# Reading a nanobody interface on HoxF, one substitution at a time

The target is HoxF, a subunit of the bacterial NAD-reducing hydrogenase; the chain modelled here may be only one domain of it. The binder is a 120-residue nanobody. Both the complexes and the verdicts on binding come from computation, not from any measurement. Residue numbers run sequentially along each chain, so the nanobody positions are not Kabat numbers.

Target: MDEDDCMVNIAKFYLDFTQDESCGKCTPCRIGTKRMYEILDKITIGEGTMEDITKLRNLGKMIKDSALCGLGQTAPNPVLSTLEYFYDEYLAHIQDKRCPAGACKALAKYKIDADKCIGCTACARVCPVNCIEGKPKQKHVIDAEKCIACGACYTACKFDAVIRP

Starting nanobody: QVQLQESGGGLVQAGGSLRLSCAASGRTSNLKLMAWFRQTPGKEREFVAAILLSRGPPLYADSVKGRLTISRGNAKNTVSLQMNVLKPDDTAVYYCAALDIYRGRKEMYWGQGTQVTVSS

Here is the predicted structure of the unmutated complex.
């Protein structure tokens, strides 16, 4: 999946574009768009909150009211429009910690199906960050907080016990 | 090493319409976005519209929303700007731009510009 399929990532991309191409002369535009980008980044890595939605709307209004150049006044529009027309994708990232487009790698959660796992330890042996716990002949469990979503465990499992997001 | 060619500019009366086109050529495999900017003499270049070449909604300046429409063209790496209900204030040189992103490096390429003149 391409980042272009995720509306939160599209909003981040347009903010980055407008920051790079804006005049940069006014503090509300420069600081406000950077702060919006940081909030969107939080959302794409699963750290977003419902309060962040309110912050994005308030920042967008402040930037539009305060910016001195046309691009600065326009910069929050991709965020505000995706919040309006693709709100469910924002909720999925915030409430479900899931990217519907599958583009946000920090939200790609690998999981082990305990019913299929026989405890062969192959997944734990290949994990580069040692996020999989289990002793031989025991069901193995992925620590989702440590997982980097590399997929090595999925490839290594011969019993189809690793579930891809 | 990306070249941009604008076309479609000209003279039109207020209330009229024009359609601008821009085609990118050269090393275009890493182009992500294309955009239109405009500039009147004595003023800074002003953003008009942008669109990702893959998918997703376009971005518009507030001053042109509802009147100007950017869209992906039929040919690869081509965009158009449909300009309706034109006002004398829309008079400017319109520049096409394309954003290349390769392994985190960003470069913006610019066309030569096409004049749009809206007479009252």
């Amino acid at each position: 999946m391409d980042e272009d399929d995720c509306m939160v990532n599209i909003a981040k991309f347009y903010l980055d574009f407008t920051q790079d191409e804006s005049c940069g002369k006014c503090t509300p535009c420069r600081i406000g768009t950077k702060r919006m980008y940081e909030i969107l980044d939080k959302i794409t890595i699963g750290e977003g909150t419902m309060e962040d939605i309110t912050k994005l709307r308030n920042l967008g209004k402040m930037i539009k009211d305060s910016a001195l150049c046309g691009l600065g006044q326009t910069a929050p529009n991709p965020v505000l429009s995706t919040l309006e027309y693709f709100y469910d994708e924002y909720l999925a990232h915030i409430q479900d910690k899931r990217c519907p487009a599958g583009a946000c790698k920090a939200l790609a959660k690998y999981k082990i199906d305990a019913d299929k796992c026989i405890g062969c330890t192959a997944c734990a042996r290949v994990c580069p960050v040692n996020c999989i716990e289990g002793k031989p002949k025991q069901k193995h469990v992925i620590d989702a907080e440590k997982c980097i979503a590399c997929g090595a465990c999925y490839t290594a499992c011969k019993f189809d016990a690793v579930i891809r997001p | 090493q990306v070249q941009l060619q604008e076309s479609g500019g000209g003279l039109v009366q207020a209330g009229g319409s024009l359609r601008l086109s821009c085609a990118a050529s050269g090393r275009t495999s890493n182009l992500k976005l294309m955009a239109w900017f405009r500039q009147t003499p004595g003023k800074e270049r002003e953003f008009v519209a942008a669109i990702l070449l893959s998918r997703g909604p376009p971005l518009y300046a507030d001053s042109v929303k509802g009147r100007l429409t950017i869209s992906r063209g039929n040919a690869k790496n081509t965009v158009s700007l449909q300009m309706n209900v034109l006002k004398p204030d829309d008079t400017a040189v319109y520049y096409c731009a394309a954003l290349d992103i390769y392994r985190g490096r960003k470069e913006m390429y610019w066309g030569q510009g096409t004049q749009v003149t809206v007479s009252s």

## How the starting design sits

The nanobody lies across helical surface near the target's N-terminus, and that surface has two characters. One is greasy and aromatic: target residues I10, F13, Y14 and F17, with L71 and P78 nearby. The other is acidic: target residues D4, D5, D16, D20 and E21.

The binder addresses both. From CDR1, L33 packs against F13, Y14 and F17, while K32 forms a salt bridge with D4. In CDR2, L52 rests on I10 and F13, L59 covers Y14, T74 and P78, and R55 pairs with D5. In CDR3, L99 and I101 touch F13, M108 sits on F17 and E21, and K106 forms salt bridges with D16 and D20. Framework residues F37 and F47 add more contact with F17.

## L53N

This CDR2 substitution is predicted to bind far worse than the starting design, which stays the best design so far. L53 has no lasting contact with the target in the starting model, so there is no lost partner to blame. With N53 the model doesn't settle on a trustworthy pose, and the contacts leave the size of the drop unexplained.

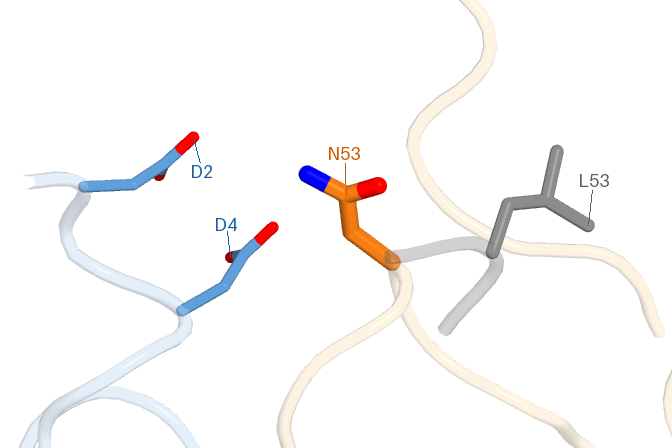
L53N in CDR2, with the mutant laid onto the earlier design's pose: old side chain gray, new one orange, target residues D2 and D4 blue. Throughout, dashed lines are the polar contacts of just the one model drawn; the text goes by what most predictions agree on, which may be fewer bonds.

## M108N

Swapping this CDR3 methionine for asparagine is predicted to impair binding, so M108 stays. In the best design so far, M108 lies against the target's F17 and E21. Asparagine is shorter and more polar, which probably makes it a poorer neighbour for an aromatic ring like F17. The mutant's pose is too uncertain to say what N108 touches instead.

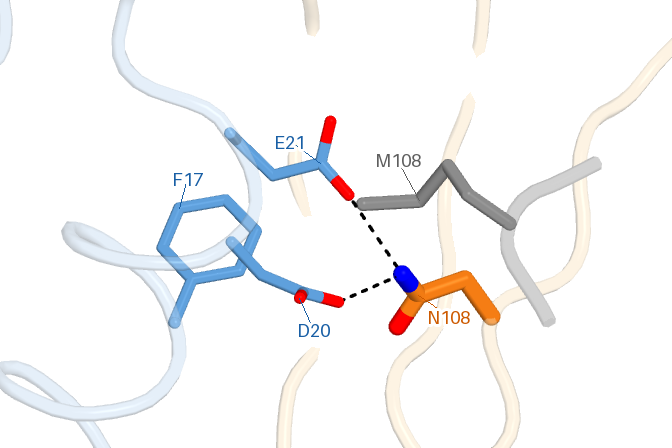
M108N in CDR3, shown with target residues F17, D20 and E21.

## L33N

The L33N mutant underperforms the best design so far in silico and is not carried forward. L33 is the CDR1 residue that packs on three target aromatics at once: F13, Y14 and F17. A likely reason for the result is polarity, since asparagine's amide gains little from a greasy, aromatic surface. Again the model gives no dependable placement, so N33's own contacts can't be read.

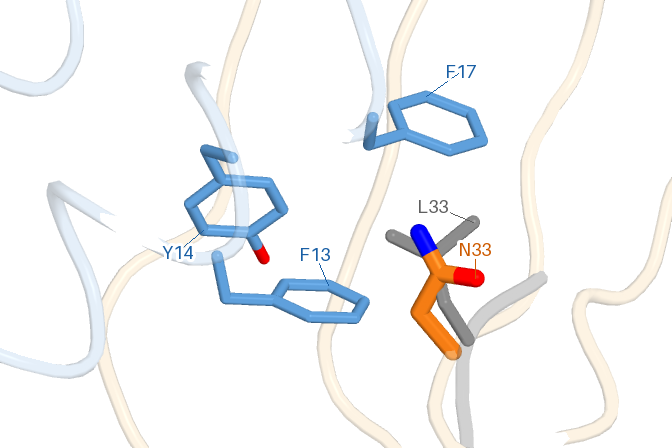
L33N in CDR1, shown with target residues F13, Y14 and F17.

## S54G

Here the prediction hardly moves: S54G comes out level with the best design so far, which is kept unchanged. S54, in CDR2, packs on the target's D4, and glycine keeps only a trace of that contact. Losing such a small side chain appears to cost little in this context.

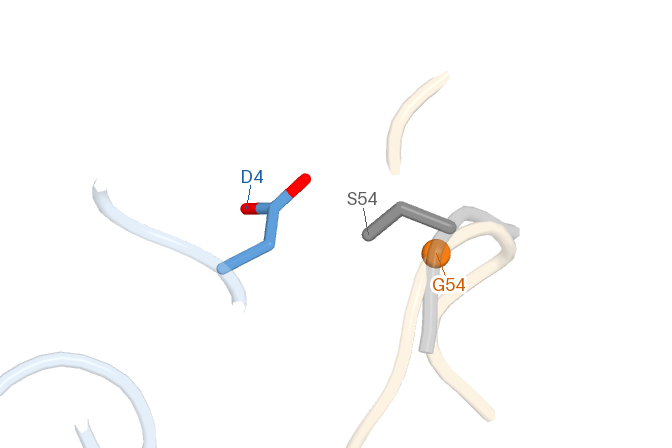
S54G in CDR2, shown with target residue D4.

## G56L

G56L is predicted to bind better, and it becomes the best design so far. In the old model G56, in CDR2, only grazes the target's I10. L56 instead packs on T82 and F86, and the whole pose shifts.

The shift trades other contacts. L52 picks up P78, R55 picks up F86 and L59 picks up N77, while F47 loses F17, L52 loses its backbone hydrogen bond to Y14, and R55 no longer packs on D5. The likely benefit is the added hydrophobic surface where glycine had no side chain to offer, though the new pose may contribute as well.

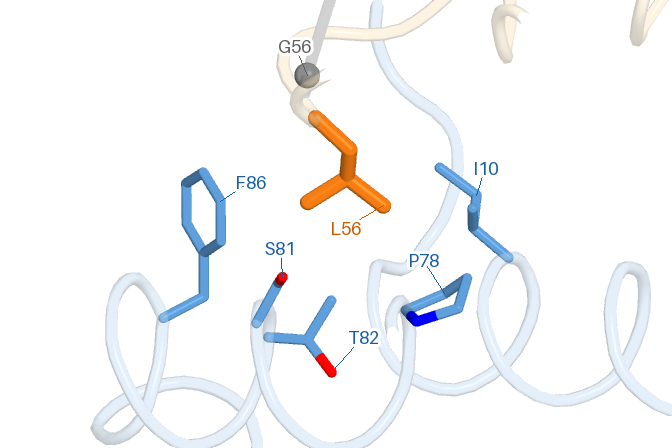
G56L in CDR2, with the old binder laid onto the new pose, shown with target residues I10, P78, S81, T82 and F86.

## P57A

Trimming the neighbouring proline to alanine is predicted to make binding far worse, so P57 remains. That is a large effect for a residue that only brushes the target's S81. The mutant has no reliable pose, and the small contact at S81 doesn't account for the loss.

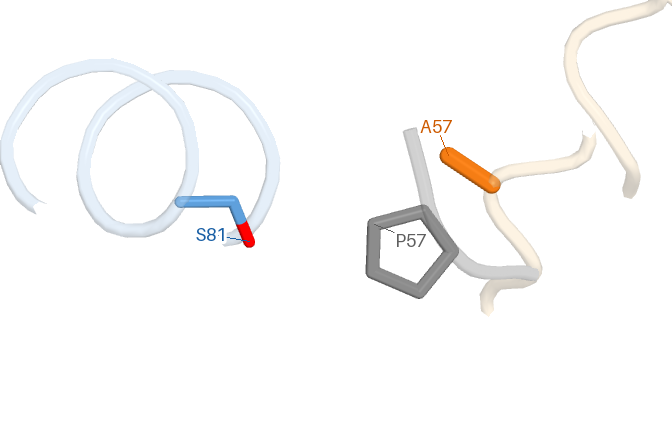
P57A in CDR2, with the mutant laid onto the earlier design's pose, shown with target residue S81.

## L33S

L33S is predicted to bind far worse than the best design so far, and leucine is retained. The residue being replaced still covers F13, Y14 and F17 on the target. Serine is both smaller and more polar, so it probably can't fill the same greasy space. The model finds no pose firm enough to show where S33 ends up.

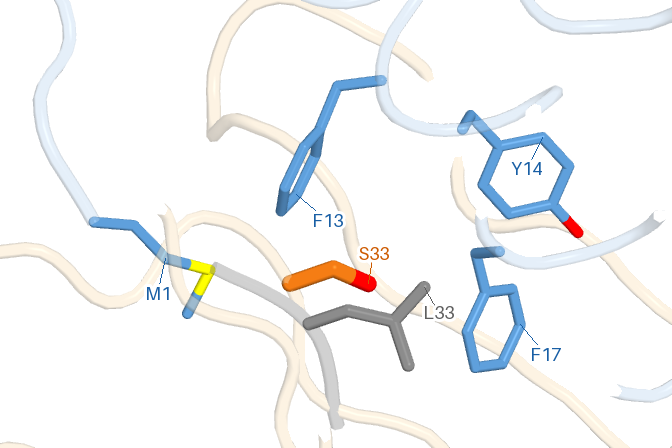
L33S in CDR1, shown with target residues M1, F13, Y14 and F17.

## P57L

Leucine at position 57 also fares far worse in the predictions, and the best design so far keeps its proline. This time there is a pose to inspect, and it has moved. L57 makes only light contact with the target's M7 and T82. K32 gains D4, F47 gains T74 and R55 gains M7, but K32, L33 and L52 all stop packing on F13.

That shared loss at F13 is a plausible part of the penalty. Added hydrophobic bulk at position 57 evidently doesn't make up for it in the model.

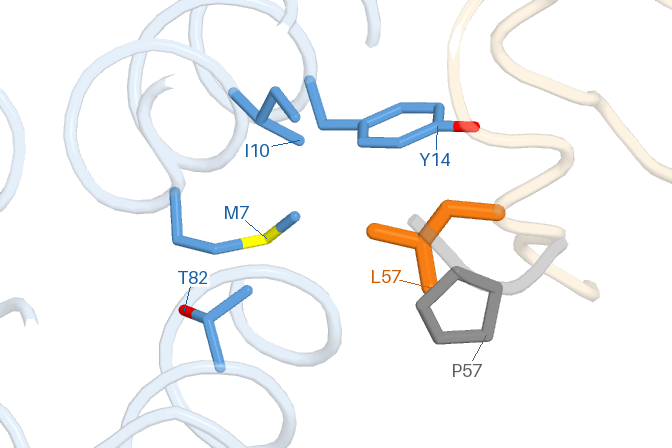
P57L in CDR2, with the old binder laid onto the new pose, shown with target residues M7, I10, Y14 and T82.

## L53N, now alongside L56

The same substitution as before, made this time in the design carrying L56, is predicted to improve binding and becomes the best design so far. The contacts don't say why. Neither L53 nor N53 holds a steady contact with the target, and the one listed change is a loss, L52 no longer packing on P78.

What can be said is that the predicted value of N53 depends on its surroundings: poor beside G56, favourable beside L56.

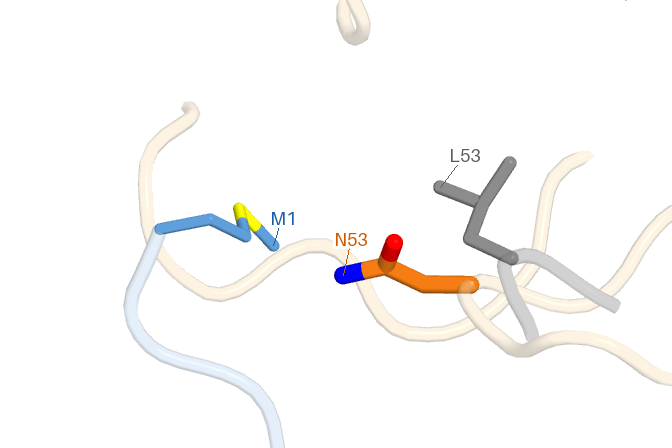
L53N in CDR2 of the design carrying L56, shown with target residue M1.

## R55L

R55L is predicted to bind about as well as the best design so far, so R55 is kept. The arginine touches D5, M7 and F86 on the target only lightly. L55 packs more fully, on D2, E3, M7 and F86, and nearby L52 gains I10 and P78 while N53 gains D2.

More contact without a better prediction is worth noticing. One possible reading is that leucine's packing is offset by giving up a positive charge in an acidic neighbourhood.

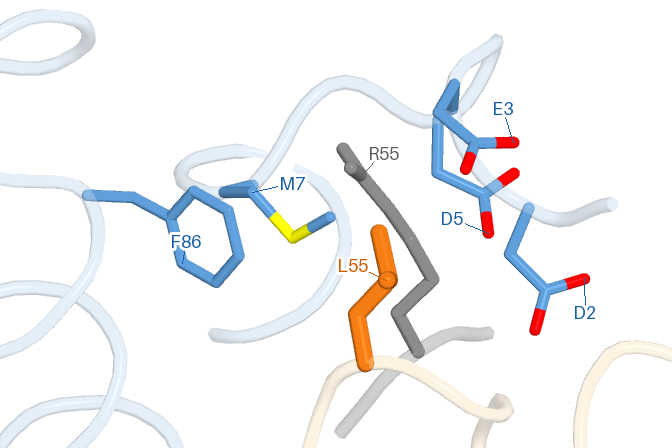
R55L in CDR2, shown with target residues D2, E3, D5, M7 and F86.

## L33T

Threonine at position 33 is predicted to bind far worse, leaving the best design so far unchanged. This mutant does have a readable pose. T33 still packs on the target's Y14 and F17 but not on F13, and L52 and L99 lose F13 too. New contacts from L52 to P78, L56 to F86 and K106 to D20 don't rescue the prediction.

Threonine is smaller and more polar than leucine, which likely weakens the grip on this aromatic cluster.

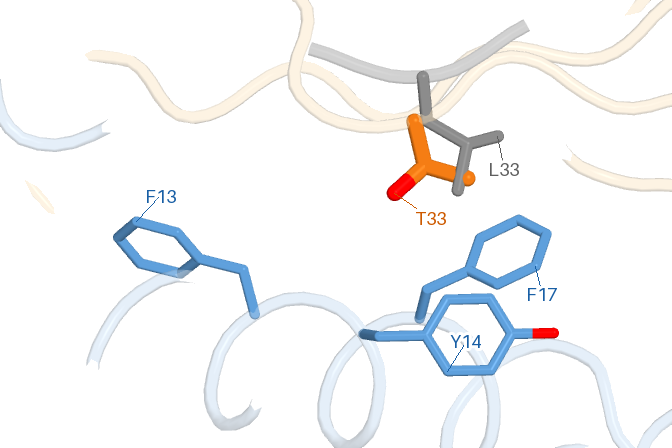
L33T in CDR1, shown with target residues F13, Y14 and F17.

## L99N

In CDR3, L99N makes no real difference to predicted binding, and L99 stays. The leucine packs on the target's F13 and F17; N99 keeps F13 only. Elsewhere, K32 forms a salt bridge with D5, L52 packs on P78, and the N53 side chain hydrogen-bonds to the backbone of D2. Those gains may balance the thinner packing at position 99.

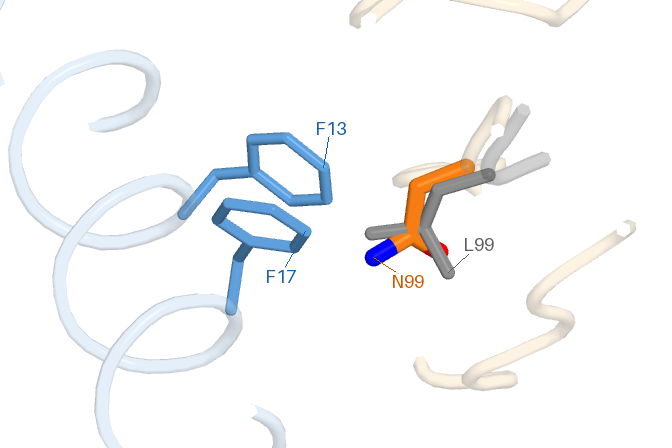
L99N in CDR3, shown with target residues F13 and F17.

## K106G

Removing the K106 side chain is predicted to bind far worse, so the lysine is retained. K106 packs on the target's D16 and forms salt bridges with D16 and D20, whereas G106 barely reaches F13.

The pose shifts as well. K32 gains D5 and I10 and F37 gains L71, but K32 and L33 come away from F13, and L33 also loses F17. Loss of a positive charge facing two aspartates is the likeliest contributor, with the disturbed packing at F13 possibly adding to it.

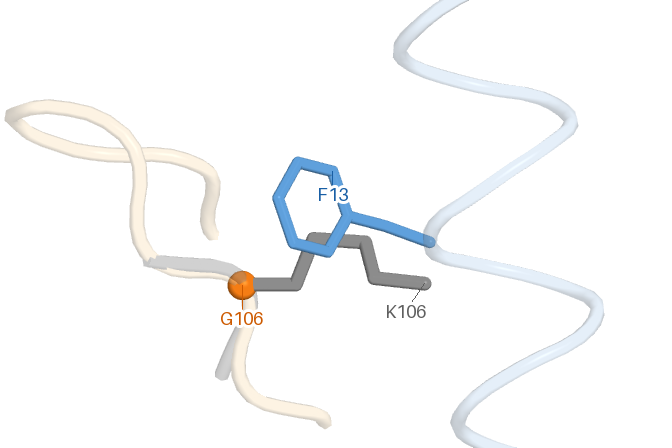
K106G in CDR3, with the old binder laid onto the new pose, shown with target residue F13.

## L99K

L99K outperforms the best design so far in silico and takes its place. K99 still packs on the target's F13 and F17, as the leucine does, and adds a salt bridge with D20. K32 also pairs with D5, L52 packs on P78, and the N53 side chain hydrogen-bonds to the D2 backbone. In exchange, K106 gives up its packing on D16 and its salt bridges with D16 and D20.

L99N shows the same three gains elsewhere without a predicted benefit, so the positive charge at position 99 is the likelier source of the improvement.

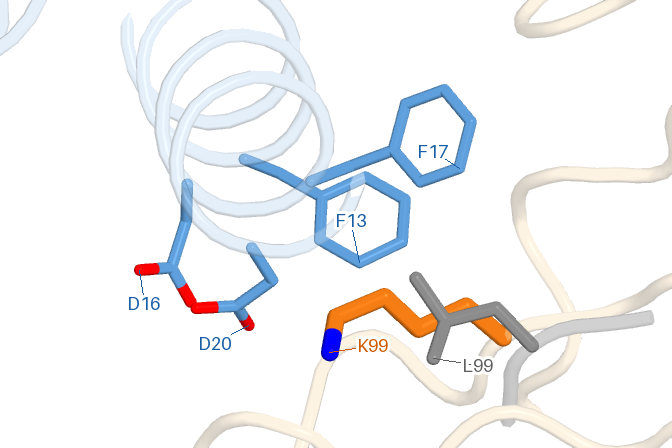
L99K in CDR3, shown with target residues F13, D16, F17 and D20.

## L56P

Proline at position 56 is predicted to bind far worse, and L56 is kept. The leucine packs on the target's M7 and T82; P56 holds no steady contact at all. The pose shifts too: K32 moves its salt bridge from D5 to D4, F47 gains F17, L52 loses P78, and N53 loses its hydrogen bond to the D2 backbone. The lost hydrophobic packing at position 56 probably matters, but it can't be separated from the shift.

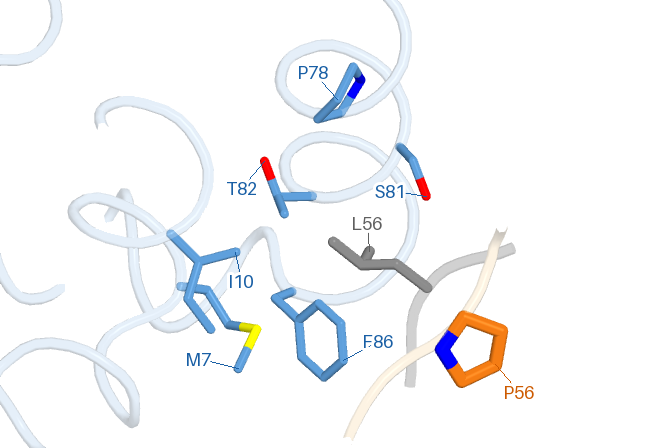
L56P in CDR2, shown with target residues M7, I10, P78, S81, T82 and F86.

## The final design

The best design overall is the one carrying L53N + G56L + L99K, predicted to bind far better than the starting nanobody.

Final nanobody: QVQLQESGGGLVQAGGSLRLSCAASGRTSNLKLMAWFRQTPGKEREFVAAILNSRLPPLYADSVKGRLTISRGNAKNTVSLQMNVLKPDDTAVYYCAAKDIYRGRKEMYWGQGTQVTVSS

Its modelled interface is confident. L33 still covers F13, Y14 and F17, L56 packs on M7 and T82, and N53 hydrogen-bonds to D5 and to the D2 backbone. K99 pairs with D20, R105 with D16 and D20, and K32 with D5.

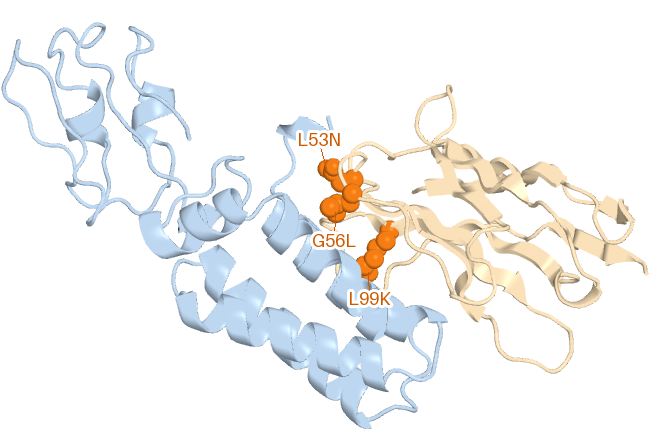
The whole final complex, target pale blue and binder pale orange, with the side chains that differ from the start as orange spheres.

## What this target wants from a binder

The predictions favor a greasy centre with positive charge around it. Position 33 is the clearest case: leucine sits on F13, Y14 and F17, and asparagine, serine and threonine are all predicted to be worse. Larger hydrophobic residues remain untested there. M108 follows the same logic on F17, on the evidence of a single substitution.

Around that centre, the acidic residues reward lysine. K106 is costly to replace with glycine, and at position 99 lysine is predicted to beat both leucine and asparagine, plausibly because it keeps the aromatic packing and adds a charge for D20.

In CDR2, position 56 favors leucine over both glycine and proline. P57 is best left alone, since alanine and leucine both fare far worse, for reasons the contacts don't fully show. Positions 54 and 55 look tolerant of the one change tried at each. Asparagine at 53 is favored only with L56 present, so a substitution that fails in one background may deserve another try after its neighbours change.

The things to avoid are small or polar side chains against the F13, Y14 and F17 cluster, and the loss of positive charge facing D16 and D20.